Mutating a minibinder against a Streptomyces DUF6968 protein

The target was a DUF6968 domain-containing protein from Streptomyces: MKNHAVIATRRLEAVARDGATFPVTLQLGAPYPDPDPAGDWICPCRLDGLSETTYEIHGVDGIQALALAADVLGSRLTEAAQDRGLTFTWGGESGLSASEVLLRPHTAGR

The starting minibinder had 69 residues: SARELRMAELLGEIAQSKQRIKKLERKLRRARKEEDGEERRQKVESHKVNIKLLESLIRERREEYERLA

A model of the two together, with the target as the first chain:
Amino acid sequence: MKNHAVIATRRLEAVARDGATFPVTLQLGAPYPDPDPAGDWICPCRLDGLSETTYEIHGVDGIQALALAADVLGSRLTEAAQDRGLTFTWGGESGLSASEVLLRPHTAGR
Amino acid sequence: SARELRMAELLGEIAQSKQRIKKLERKLRRARKEEDGEERRQKVESHKVNIKLLESLIRERREEYERLA
Repeated sequence: MKNHAVIATRRLEAVARDGATFPVTLQLGAPYPDPDPAGDWICPCRLDGLSETTYEIHGVDGIQALALAADVLGSRLTEAAQDRGLTFTWGGESGLSASEVLLRPHTAGR
Repeated sequence: SARELRMAELLGEIAQSKQRIKKLERKLRRARKEEDGEERRQKVESHKVNIKLLESLIRERREEYERLA
């Protein structure tokens, strides 16, 4: 994420239907004020490995911008998983859905 | 009443989101006029995604409002 401080990262391994694997890195950057127009805040986010886009998500303040950016990460990950038939490996667990890697705080030791 | 207060908050949140969409639509129109290339394409995609998300928030707020009304 160029020109932005990364404040949170989640590293995943995506697994396609044919068994091919590739890294996916979710990134959230530090919210910052939008100089044009004043009053908005912007939170940058990326899904490295799935998209080349740095999304710059606007909110009324830094908290809202951050929350909305996390929603973008979730919706884009889910959409890519459905479109491409992906499952994920995270923290040594495999066969995870997009929702399992986004919403579950911890799955080890059930 | 708490119900009436929540309904007023929802209308305010909807109005704020609509105003933000208008600002983003202006940014989107400006971005579309930039020289074609990767940077322009990424700006356009980012603004469209942001607008779609805010439209979803407005729908959720309207649905909650109707449930309270």

All structures and mutational effects described here came from computational prediction, and none was measured.

Mutant 1. R20D/L24Q/R30M/L53F was made in the starting design, our initial reference, meaning the best design so far. On the binder's first helix, Arg20 paired with target Asp40 and lay against His58, Gly59 and Val60, Leu24 touched target His58, and Arg30 paired with target Asp36. On its second helix, Leu53 met target Leu68 and Asp71. The modelled interface deteriorated. Gln24 kept its contact and Phe53 added target Val72 and Ser75, but both salt bridges vanished with nothing in their place, which may have outweighed that gain.

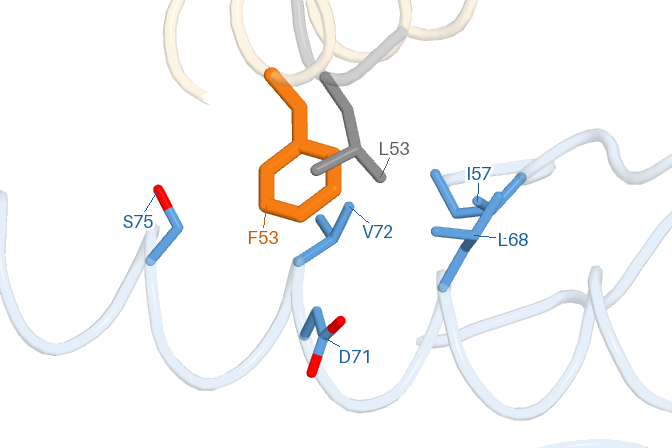
L53F is shown with the old side chain gray, the new one orange, and target Ile57, Leu68, Asp71, Val72 and Ser75 blue. The close-ups each come from a single predicted structure, whose polar contacts are dashed; the text follows the consensus of the predictions, so the two can differ.

Mutant 2. N50R replaced an asparagine that rested on target Ile57 and hydrogen-bonded to both backbone and side chain of His58. This was predicted to diminish binding greatly. The binder could no longer be placed reliably, probably because arginine was too long for this close-fitting site.

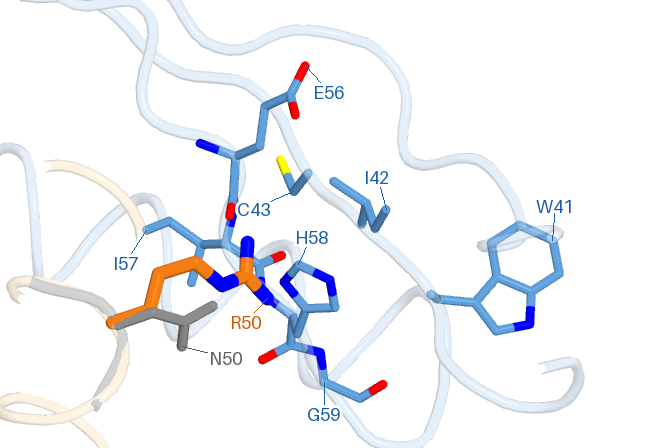
N50R is overlaid on the reference pose, near target Glu56, Ile57, His58 and Gly59.

Mutant 3. E45F removed a glutamate that hydrogen-bonded to target Thr53 and Tyr55. The result was a poorer predicted binder. Phe45 touched both residues and reached target Arg76, but the ring's packing apparently could not repay the lost hydrogen bonds.

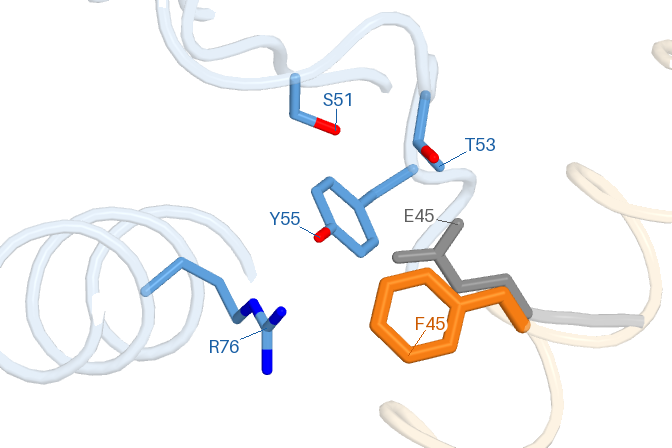
E45F appears beside target Thr53, Tyr55 and Arg76.

Mutant 4. R20Y/K27A/R30Y/L57F changed the binder's Arg20, Lys27 and Arg30, which paired with target Asp40, Asp34 and Asp36 respectively, and Leu57, which grazed target Leu68. Predicted binding diminished. No dependable arrangement of the complex emerged, so the loss of three positive charges facing an acidic loop was only a plausible cause.

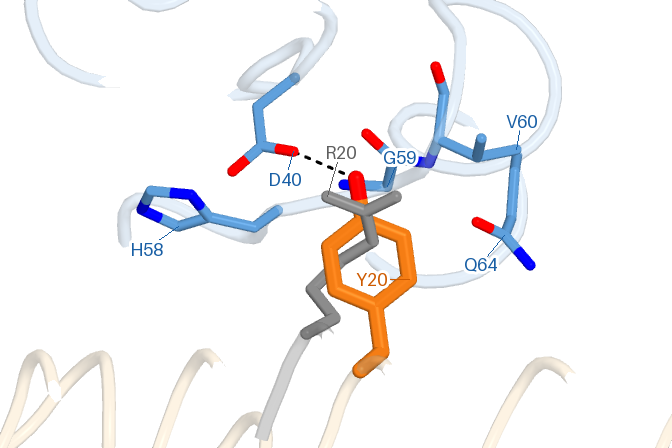
R20Y is drawn with target Asp40, His58, Gly59 and Val60.

Mutant 5. K23F/K27T/E45F/N50H involved both helices. Binder Lys23 had contacted target Pro37 and Asp40, and Lys27 target Asp34 and Asp36, while Glu45 and Asn50 hydrogen-bonded along the target's Thr53 to His58 stretch. The modelled interface deteriorated sharply, and the binder's position became uncertain. E45F had been unfavorable alone, but the other mutations' shares could not be separated.

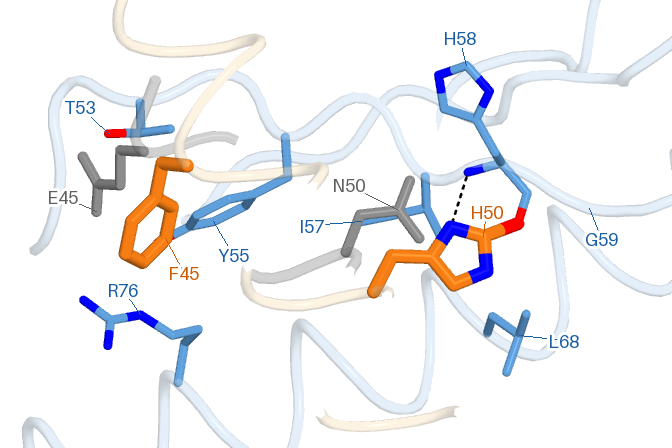
N50H/E45F is shown with target Thr53, Tyr55, Ile57 and His58.

Mutant 6. K23F/K27S/L53T/L54M replaced the same two loop-facing lysines, along with Leu53, which lay on target Leu68 and Asp71, and Leu54, which only brushed Leu68. This mutant was a poorer predicted binder. Phe23 kept target Pro37, Ser27 had no lasting partner, Thr53 met target Val72, and Met54 stayed peripheral. Lost salt bridges and a smaller residue at 53 may both have mattered.

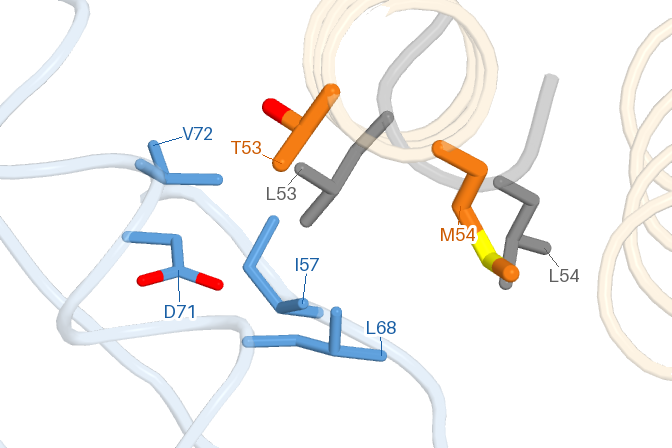
L53T/L54M appears near target Leu68, Asp71 and Val72.

Mutant 7. In Q16A/R41D/V49A/L57W, the most engaged binder residue was Val49, against target Tyr55 and Val72. Gln16 and Leu57 skimmed target Val60 and Leu68 respectively, and Arg41 had no regular partner. Together, the mutations were predicted to diminish binding. Ala49 kept only target Tyr55, and the bulky Trp57 merely grazed target Gln64 and Leu68. These small contact changes did not single out a cause.

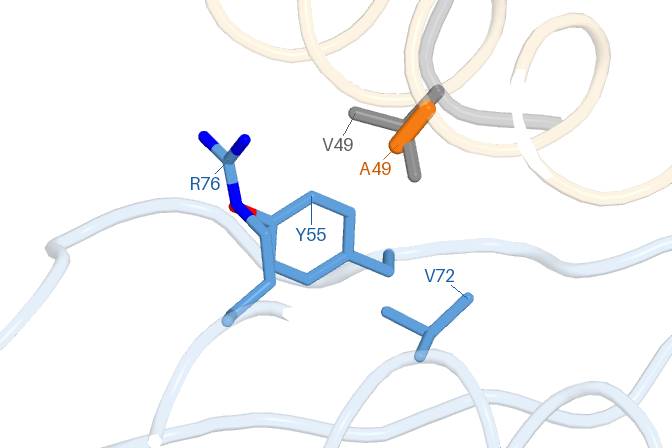
V49A is drawn with target Tyr55, Val72 and Arg76.

Mutant 8. R41I altered only that unengaged arginine on the binder's second helix. Predicted binding was essentially unchanged, and the mutation was not kept. Isoleucine found no stable contact either, suggesting that this position contributed little to the interface.

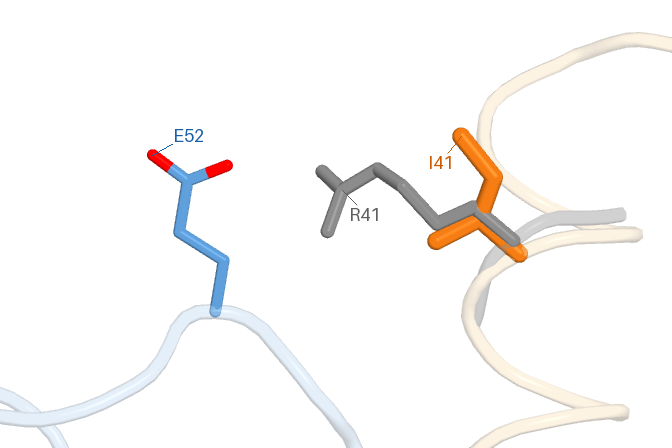
R41I is shown with target Glu52.

Mutant 9. L24N/E45G/S46H/L53P replaced Leu24, beside target His58; Glu45, bonded to target Thr53 and Tyr55; Ser46, against target Tyr55 and the Glu56 backbone; and Leu53, on target Leu68 and Asp71. It gave a far poorer predicted binder, with no trustworthy placement. Glycine and proline both tend to destabilize helices, so damage to the second helix was one likely contributor.

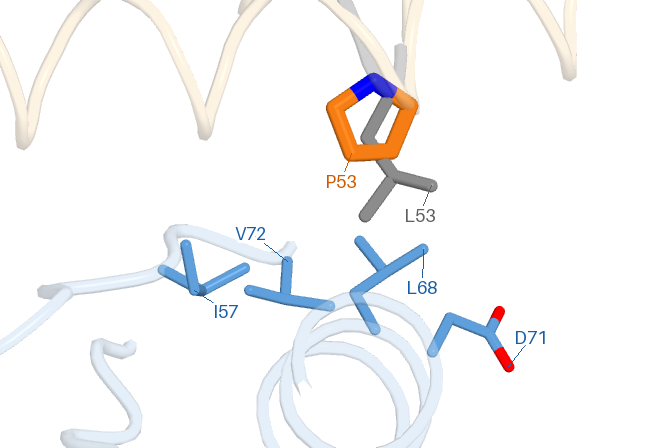
L53P is overlaid on the reference pose, beside target Leu68, Asp71 and Val72.

Mutant 10. L57M exchanged a leucine that scarcely reached target Leu68. The modelled interface held about level, so the starting design remained the reference. Met57 did settle against Leu68, but closer contact at this edge seemed to be worth little.

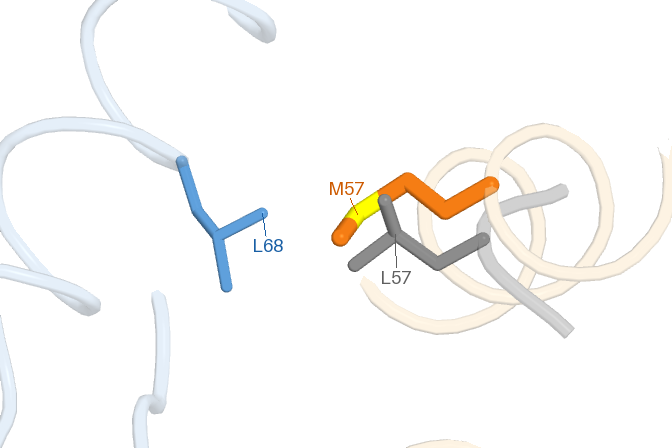
L57M appears next to target Leu68.

Mutant 11. R20H/K27E/E45S/V49A altered the binder's salt bridges to target Asp40 and Asp34, its hydrogen bonds to Thr53 and Tyr55, and its packing against Tyr55 and Val72. Predicted binding diminished steeply. The complex was too uncertain for contacts to be read, although Glu27 might have been repelled by the target's aspartates.

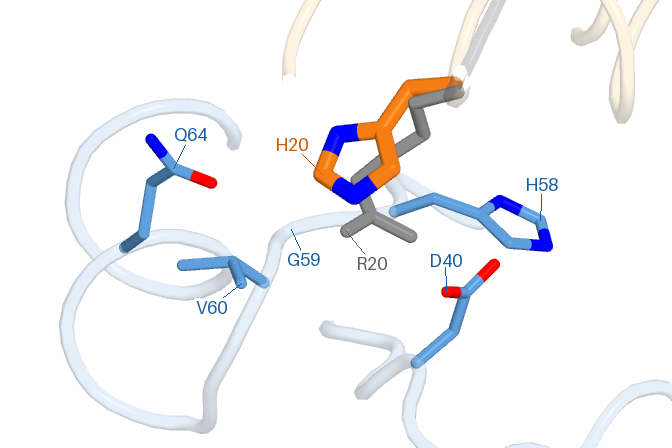
R20H is overlaid on the reference pose, near target Asp40, His58, Gly59 and Val60.

Mutant 12. N50Q added one methylene to the binder amide that met target Ile57 and His58. The modelled interface improved, and this mutant became the reference. Gln50 kept the Ile57 contact and the bond to the His58 backbone, and traded the side-chain hydrogen bond for packing. Binder His47 also gained contact with target His58, and Ser46 with target Glu56, though binder Arg20 and Gln42 each lost an interaction. Unlike arginine, glutamine perhaps filled the site while preserving the amide chemistry that suits a strand's backbone.

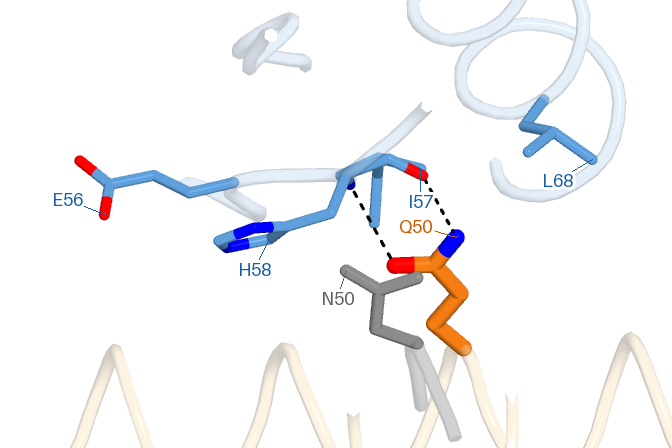
N50Q is drawn with target Glu56, Ile57, His58 and Leu68.

Mutant 13. K23E/E45R/L53P/L54Q was made in the new reference, where Lys23 paired with target Asp40, Glu45 touched target Thr53, Leu53 lay on target Asp71 and Val72, and Leu54 brushed target Leu68. The modelled interface deteriorated severely, leaving no well-defined complex. Two charge reversals and a proline within a helix were all reasonable suspects.

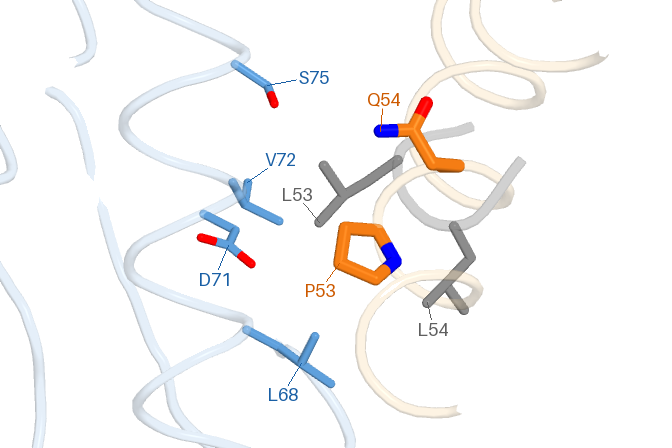
L53P/L54Q is shown near target Leu68, Asp71, Val72 and Ser75.

Mutant 14. R20M/Q42N/E45D/V49A replaced Arg20, which contacted target Asp40 and Gly59; Gln42, which skimmed target Glu52 to Thr54; Glu45, on target Thr53; and Val49, against target Tyr55, Val72 and Arg76. The set was predicted to boost binding greatly, and all four mutations entered the reference. Met20 gave up the salt bridge and lay against target His58 and Gly59. Asn42 hydrogen-bonded to the backbone of target Thr54, Asp45 bonded to target Thr53, and Ala49 retained target Tyr55. Three shorter side chains may have let the second helix fit more snugly, but no mutation could be credited individually, and V49A had also appeared in two poorer predicted binders.

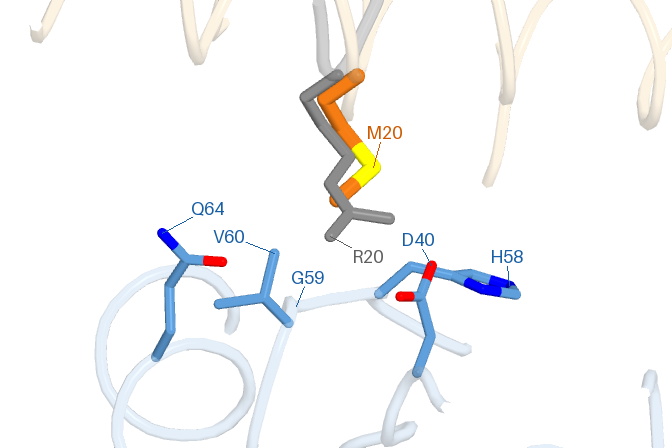
R20M appears with target Asp40, His58, Gly59 and Val60.

Mutant 15. N42Q restored the original glutamine where asparagine had touched target Thr54 and bonded to its backbone. This made little difference to predicted binding, and Asn42 stayed. Gln42 bonded to the backbones of target Glu52 and Thr54, so either amide seemed to serve, and the preceding gain probably lay among the other three mutations.

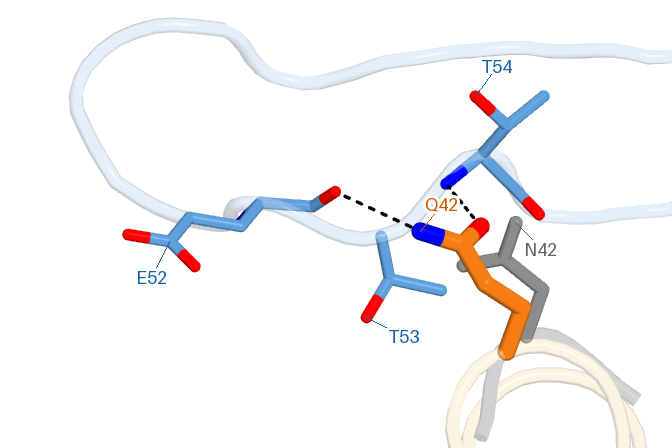
N42Q is drawn beside target Glu52, Thr53 and Thr54.

Mutant 16. S46R replaced the serine that nestled against target Tyr55 and Glu56 and hydrogen-bonded to the latter's backbone. A much poorer predicted binder resulted. Its placement was unreliable, most likely because arginine could not fit where the helix ran so close to the target strand.

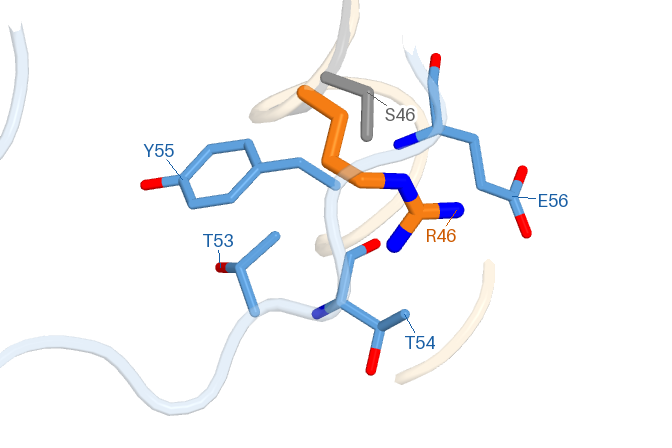
S46R is overlaid on the reference pose, with target Thr53, Thr54, Tyr55 and Glu56.

Mutant 17. L53T changed the leucine resting on target Asp71 and Val72. The modelled interface deteriorated. Thr53 kept both neighbors and added a hydrogen bond to target Ser75, while binder Gln50 shifted its packing from target His58 to Val72. The new bond apparently did not offset that shift, or threonine's smaller nonpolar surface and weaker preference for helices.

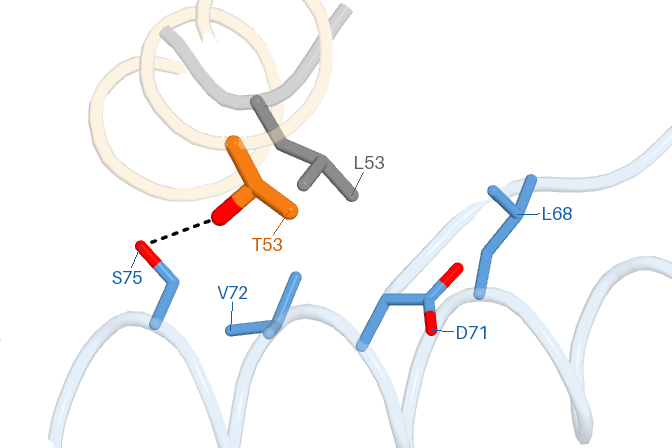
L53T is shown with target Leu68, Asp71, Val72 and Ser75.

The best design overall was mutant 14, a far better predicted binder than the start, carrying R20M/Q42N/E45D/V49A/N50Q: SARELRMAELLGEIAQSKQMIKKLERKLRRARKEEDGEERRNKVDSHKAQIKLLESLIRERREEYERLA

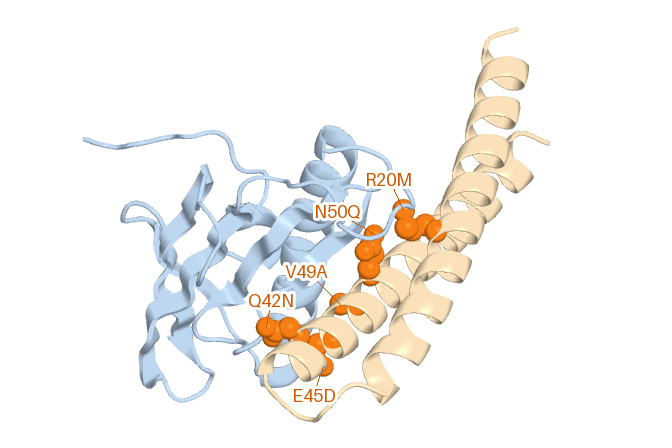
The whole final complex is shown with the target pale blue, the binder pale orange, and side chains that differ from the start as orange spheres.

What did this target want from a binder? The predictions favored a helix lying closely along target Thr53 to His58, hydrogen-bonding to its backbone through compact, neutral side chains. The clearest evidence concerned binder positions 46 and 50: a small serine suited the first, and an amide the second, with glutamine preferred to asparagine. Position 45 favored a hydrogen-bonding acid over phenylalanine, position 42 accepted either amide, and position 53 favored leucine over threonine against the target helix. Met20, Asp45 and Ala49 were supported only as a group.

On the first helix, the best design set nonpolar Met20 and Leu24 against target His58, and kept Lys23, Lys27 and Arg30 opposite target Asp34, Asp36 and Asp40, although none of these positions was tested alone. The predictions argued against arginine at 46 or 50 and, less directly, against proline in the second helix or removal of those positive charges. Single mutations at the peripheral positions 41 and 57 offered no predicted gain.